The starting design is a helical minibinder of 65 residues, modelled against a patch of strands and loops on the bacterial acyl-coenzyme A thioesterase THEM4. Every structure, gain, loss and neutral effect described here is computed rather than measured.

Target: MTNEEAATVSARNGHAGCLLCGTNNPRSMNLSFLATEDGGVRTQFQTHTELQGYDGILHGGIIASLLDSAMTHCLFYAEVQAVTGDLHVRFVQSVPCDVSLEIRAWILTSYPPLYRLRAEITLEKRLMAWAEAKFMQRRVSS

Starting design: SLDEILDNMSEDQLAEAFWMALDQIDRRITDEQQELANSIIEKMGYEPLTKEQILDFVFDIPPNQ

Binder helix 2 lays Phe18, Trp19 and Leu22 over the surface around target Leu114 and Met136, while its Asp12 forms a salt bridge with target Arg138. Ile41 in helix 3 and Tyr46 in the following loop meet target Pro113. Helix 4 brings Gln53, Asp56 and Phe57 against target Tyr111.

All mutations are in the binder, and residues numbered above 65 belong to the target. Each variant is compared with its parent, the best design so far.

## Round 1: p.Tyr46Phe

No effect on affinity is expected from p.Tyr46Phe. The loop residue loses its hydroxyl and its hydrogen bond to target Arg139, but the ring still rests against Pro112, Pro113, Gln137 and Arg139, and also reaches Arg138 and Val140. The hydrogen bond appears dispensable. The parent is kept.

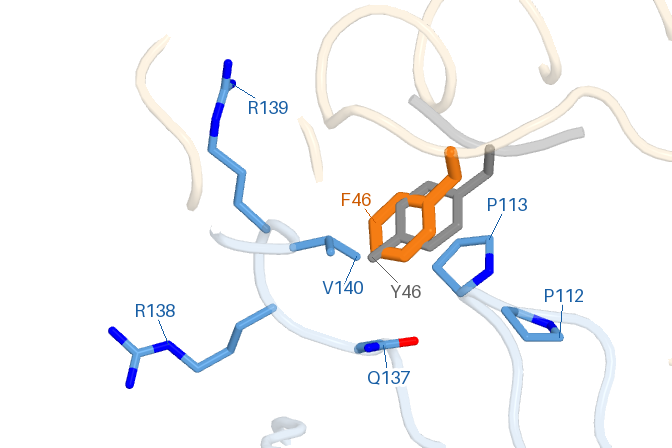
The p.Tyr46Phe site, with the old side chain gray, the new one orange, and target Pro112, Pro113 and Gln137 to Val140 blue. In every panel, a dashed line is a polar contact in that particular model; only those that persist from model to model count as bonds in the text.

## Round 2: p.Phe57Tyr

With p.Phe57Tyr, predicted binding deteriorates versus the parent. In helix 4, Phe57 nestles among target Tyr111, Leu114, Tyr115, Arg116 and Lys134, and its backbone hydrogen-bonds to Arg116. The variant cannot be placed reliably, so a penalty for burying the added hydroxyl is only an inference.

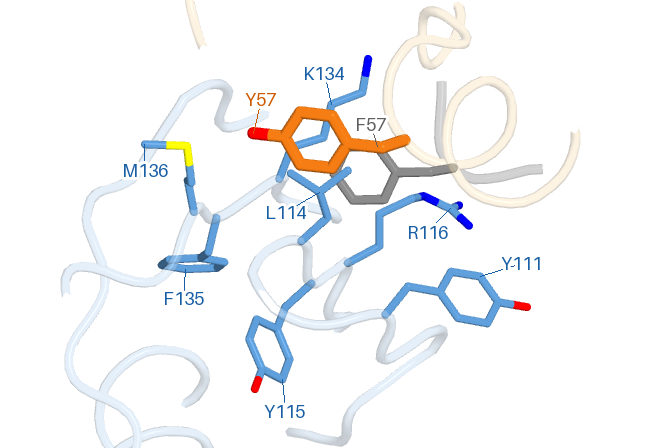
The p.Phe57Tyr site among target Tyr111, Leu114, Arg116 and Lys134.

## Round 3: p.Phe57Gln

Applied to this binder, p.Phe57Gln is predicted to be detrimental to binding. No dependable pose emerges, but a flexible, polar amide is probably a poor substitute for a flat, nonpolar ring against target Tyr111 and Leu114. Phe57 stays.

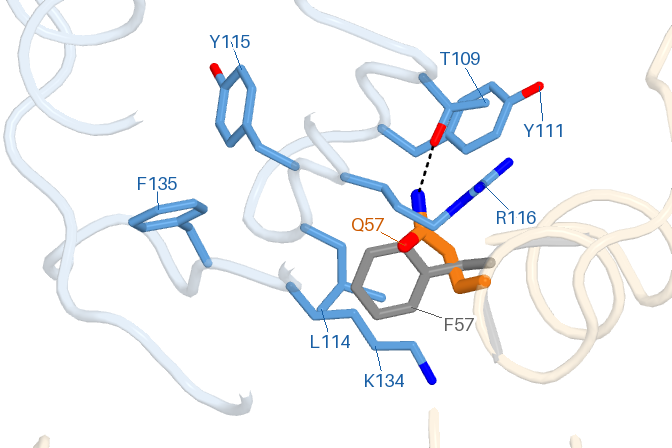
Target Tyr111, Leu114, Tyr115 and Lys134 around p.Phe57Gln.

## Round 4: p.Tyr46Trp

The p.Tyr46Trp variant is probably indistinguishable from the parent in predicted affinity. The larger ring keeps contact with target Pro112, Pro113 and Gln137, reaches Val140, and hydrogen-bonds to the Arg138 backbone instead of Arg139. Binder Trp19 and Leu22 meanwhile lose Leu114. The loop site seems to accept different aromatic rings, and Tyr46 is retained.

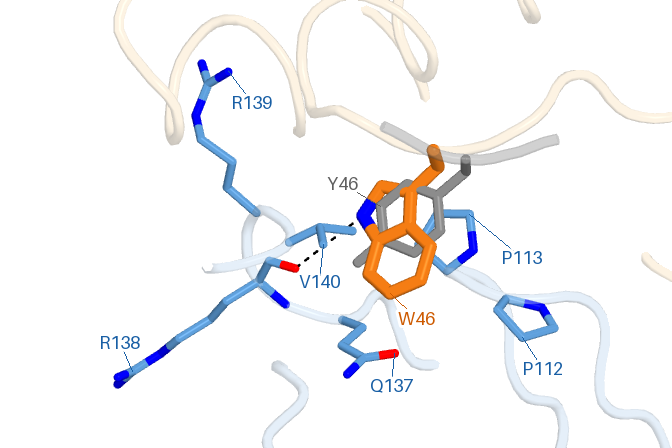
The p.Tyr46Trp site beside target Pro112, Pro113, Arg138 and Val140.

## Round 5: p.Asp56Ile

Under p.Asp56Ile, computed affinity holds steady. This helix 4 position gives up its hydrogen bond to target Tyr111 but still leans on that residue. Either the bond contributes little or nonpolar contact compensates for it. The mutation is not carried forward.

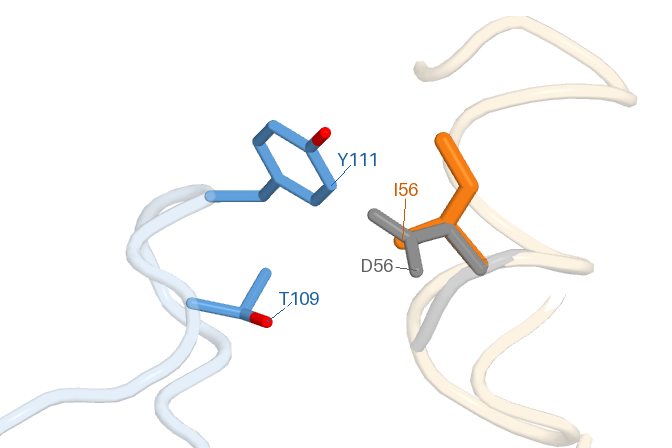
Target Thr109 and Tyr111 beside p.Asp56Ile.

## Round 6: p.Asp12Asn

The expected effect of p.Asp12Asn on affinity is neutral. Asparagine removes the helix 2 charge that pairs with target Arg138, which might suggest that the salt bridge is expendable. The variant's pose is uncertain, however, so that reading is tentative. Asp12 remains.

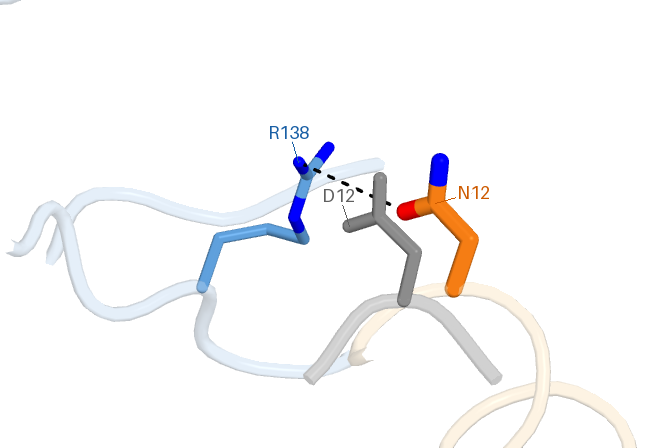
The p.Asp12Asn site with target Arg138.

## Round 7: p.Tyr46Ile

With p.Tyr46Ile, modelled binding falls below that of the parent, and no trustworthy pose is obtained. Since phenylalanine and tryptophan are both tolerated here, the likely shortcoming is shape: branched isoleucine offers no broad aromatic face to target Pro112 and Pro113.

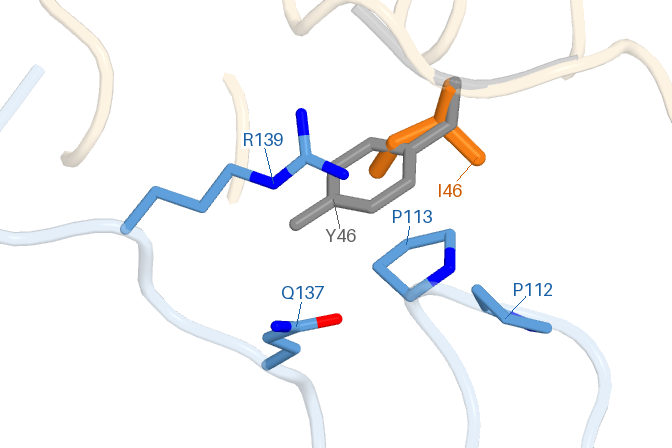
The p.Tyr46Ile variant laid onto the parent's pose, with target Pro112, Pro113, Gln137 and Arg139.

## Round 8: p.Phe57Leu

In this binder, p.Phe57Leu is predicted to impair binding. The variant's placement is unresolved. Leucine preserves nonpolar character yet loses ground, as tyrosine and glutamine do, suggesting that the site between target Tyr111 and Lys134 prefers an unsubstituted phenyl ring. The starting design is still the parent.

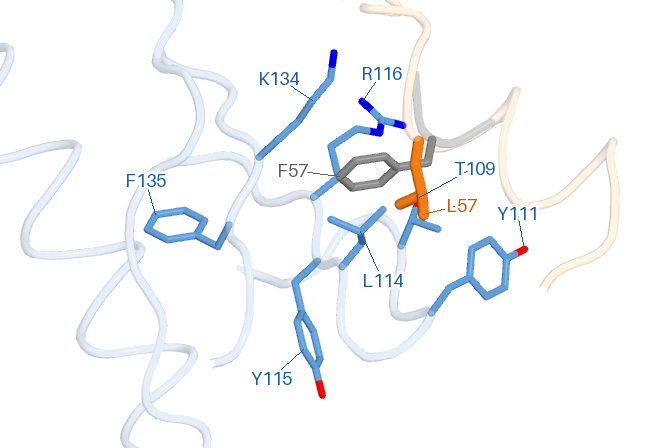
The p.Phe57Leu site among target Tyr111, Leu114, Arg116 and Lys134.

## Round 9: p.Glu11Asp

The p.Glu11Asp variant is modelled as probably tighter than the parent. Glu11 in helix 2 only grazes target Arg139, whereas aspartate settles against it and forms a salt bridge. The charge is unchanged, so the shorter side chain presumably positions its carboxylate better. Elsewhere, binder Met44 gains contact with Met136, Asp60 meets Arg116, and Tyr46 hydrogen-bonds to the Arg138 backbone. This variant becomes the parent.

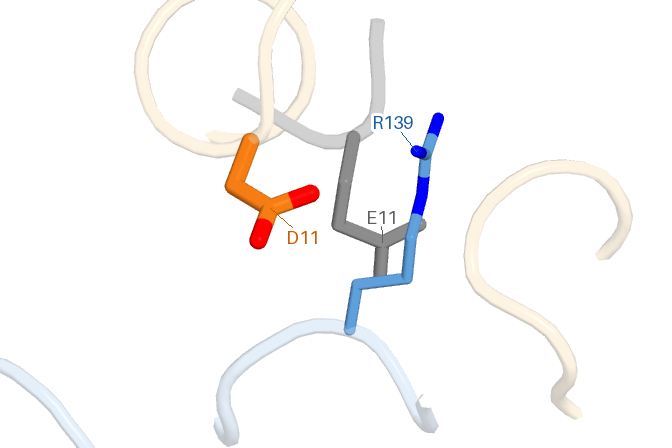
Target Arg139 beside p.Glu11Asp.

## Round 10: p.Ala15Met and p.Val58Gln

Under p.Ala15Met and p.Val58Gln together, predicted affinity goes up. In the parent's helix 2, Ala15 scarcely reaches target Met136, while the longer, nonpolar methionine lies against both Val83 and Met136. In helix 4, Val58 hydrogen-bonds to target Lys134 through its backbone, and glutamine offers that lysine a side-chain partner. Neither mutation is tested alone, so the credit cannot be divided. Both are carried forward.

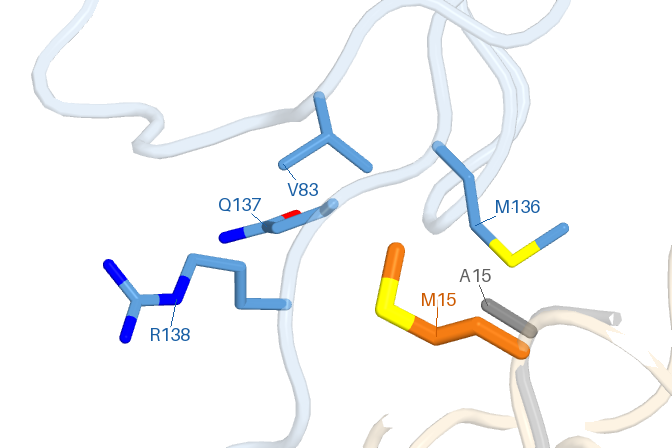
The p.Ala15Met site with target Val83, Met136, Gln137 and Arg138.

## Round 11: p.Phe18Gln

The predicted effect of p.Phe18Gln on affinity is strongly detrimental. Phe18 in helix 2 covers target Pro113, Leu114 and Met136, and glutamine retains only Met136. A polar amide in these nonpolar surroundings probably sheds water without finding replacement hydrogen bonds. The parent is unchanged.

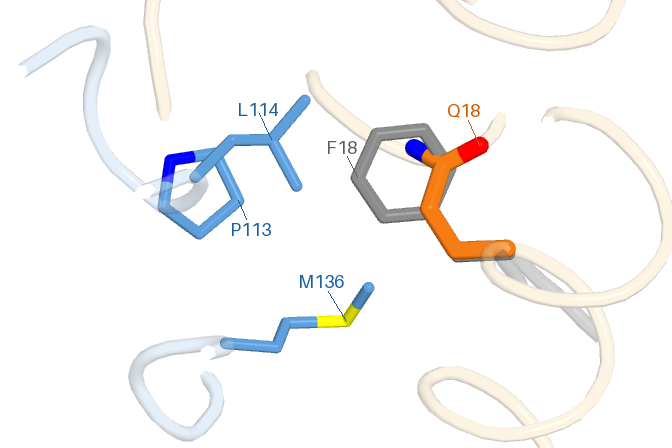
Target Pro113, Leu114 and Met136 around p.Phe18Gln.

## Round 12: p.Leu49Ala

With p.Leu49Ala, computed binding deteriorates sharply versus the parent. The loop residue Leu49 only brushes target Tyr111, Pro112 and Leu114, and alanine makes no lasting target contact. Binder Trp19 and Leu22 also lose Leu114. So large a penalty for so light a contact suggests that Leu49 supports the binder's own packing behind the interface.

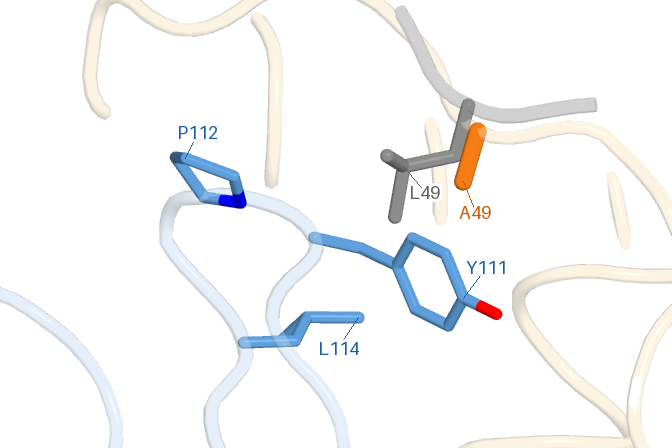
The p.Leu49Ala site near target Tyr111, Pro112 and Leu114.

## Round 13: p.Asp11His and p.Ile41Tyr

Applied together, p.Asp11His and p.Ile41Tyr are predicted to be highly detrimental to binding. Histidine still touches target Arg139 but forfeits the salt bridge, and the bulkier residue 41 in helix 3 moves from Pro113 to Leu114. The pose shifts: binder Tyr46 loses Pro112 and Gln137, while Phe59 meets Asp86 and His88. Either mutation could be responsible, and neither is kept.

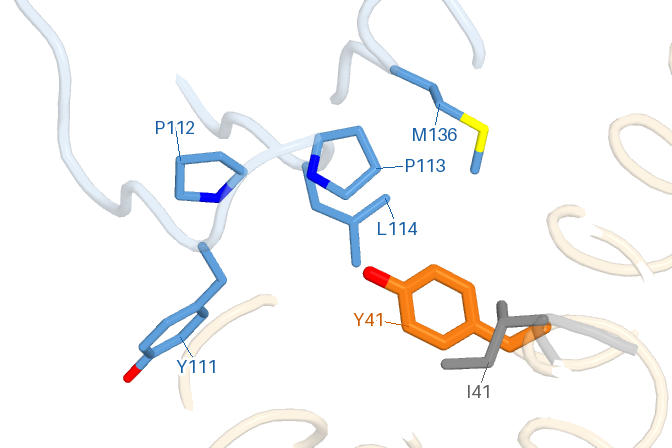
The p.Ile41Tyr site with the old binder laid onto the new pose, showing target Tyr111 to Leu114 and Met136.

## Round 14: p.Lys43Leu

The p.Lys43Leu variant is modelled as probably looser than the parent. The backbone of Lys43 in helix 3 hydrogen-bonds to target Arg139, whereas leucine makes only glancing contact. Binder Trp19 and Leu22 also lose Leu114. Because the lost bond involves the backbone, the side chain may act indirectly, through the seating of the helix. Lys43 stays.

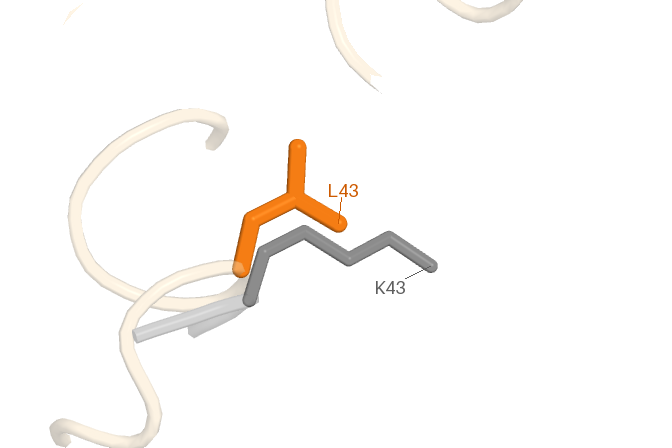
The p.Lys43Leu site, with no target residue close enough to be drawn.

## Round 15: p.Ile41Leu

Under p.Ile41Leu, predicted affinity goes down. Both isomers sit against target Pro113, so the contacts do not explain the loss. Isoleucine's branching may simply fit this space better, and it is retained.

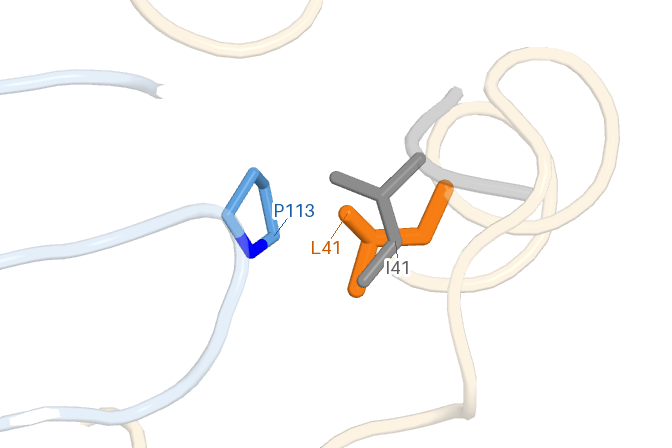
Target Pro113 beside p.Ile41Leu.

## Round 16: p.Ile41Phe

The computed effect of p.Ile41Phe on affinity is severely detrimental. The variant has no reliable pose, but its ring may be too bulky for the space beside target Pro113. Together with the leucine result, this suggests that nonpolar character alone is insufficient here.

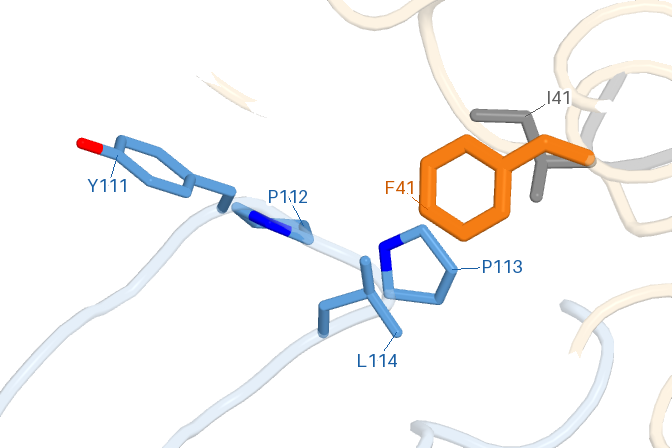
The p.Ile41Phe variant laid onto the parent's pose, with target Tyr111 to Leu114.

## Round 17: p.Asp11Trp

With p.Asp11Trp, predicted binding drops far below that of the parent. Tryptophan spreads over target Arg138 and Arg139 but cannot form the salt bridge, and binder Asp60 comes close to the like-charged target Glu132. Broader contact apparently fails to replace a well-placed negative charge. Asp11 remains.

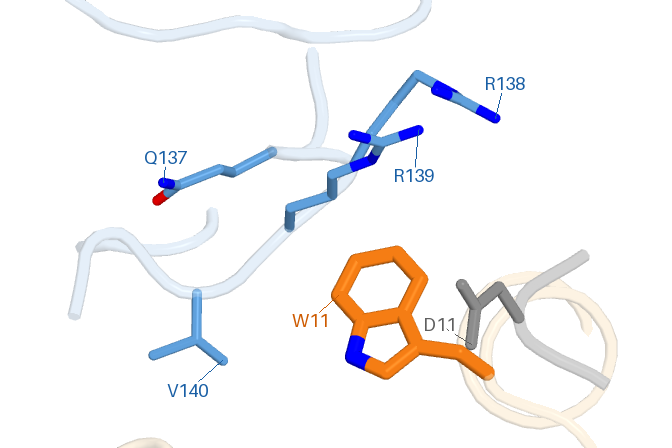
The p.Asp11Trp site beside target Gln137 to Val140.

## Round 18: p.Gln53Leu

In this binder, p.Gln53Leu is predicted to weaken binding greatly. Gln53 in helix 4 rests against target Tyr111, and the variant cannot be positioned with confidence. Glutamine's reach or polar tip may matter, but the contacts leave the cause open. The parent is kept.

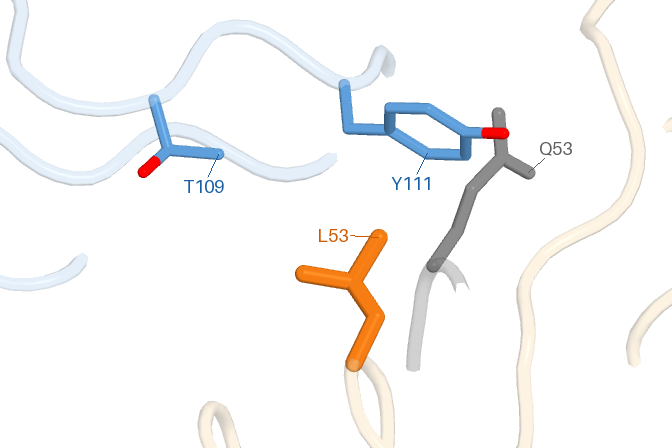
Target Thr109 and Tyr111 beside p.Gln53Leu.

## Round 19: p.Phe18Leu

The p.Phe18Leu variant is modelled as probably tighter than the parent. Leucine keeps target Met136 and gives up Pro113 and Leu114, while binder Leu49 gains Tyr111 and Trp19 loses Leu114. Glutamine produces the same contact changes with the opposite outcome, so contacts alone do not explain the gain. A plausible reading is that position 18 needs a nonpolar side chain and fits leucine more comfortably than a rigid ring. The mutation is kept.

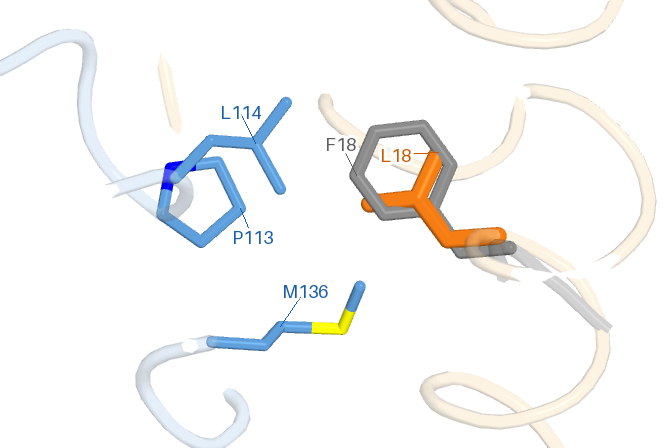
The p.Phe18Leu site with target Pro113, Leu114 and Met136.

## The resulting design

The highest-ranked variant combines p.Glu11Asp, p.Ala15Met, p.Phe18Leu and p.Val58Gln. Its predicted binding is far better than that of the starting design, and its interface is modelled with confidence.

Final design: SLDEILDNMSDDQLMEALWMALDQIDRRITDEQQELANSIIEKMGYEPLTKEQILDFQFDIPPNQ

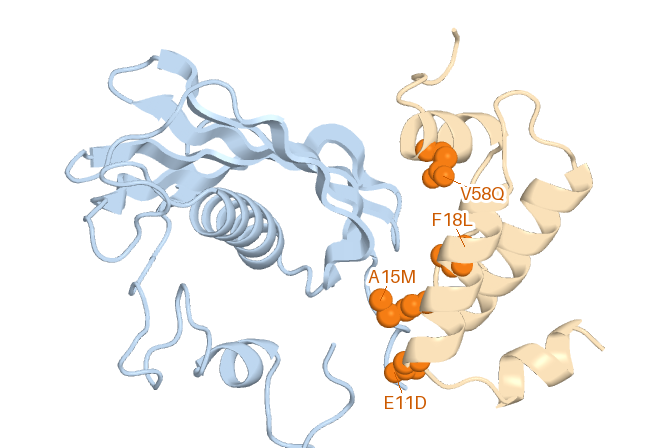
The whole final complex, with the target pale blue, the binder pale orange, and side chains that differ from the start as orange spheres.

## What the target favors

The predictions favor a closely fitted nonpolar center over target Pro113, Leu114 and Met136. Among the residues tried, that means leucine at binder position 18, isoleucine at 41 and phenylalanine at 57, with an aromatic ring at 46 and Leu49 in apparent support. Trp19 and Leu22 also line this surface, although neither is varied.

Around that center, they favor aspartate at 11 to pair with target Arg139, glutamine at 53 against Tyr111, and keeping Lys43. Met15, reaching Val83 and Met136, and Gln58, hydrogen-bonding to Lys134, are supported as a pair. The Tyr46 hydroxyl and the Asp56 carboxylate appear optional, as does, less certainly, the charge of Asp12.

The predictions argue against added polarity at 18 or 57, aliphatic replacements for the rings at 46 and 57, bulky rings at 11 or 41, leucine at 53, and truncation of Leu49. Matching each site's shape and polarity appears to matter more than adding contact.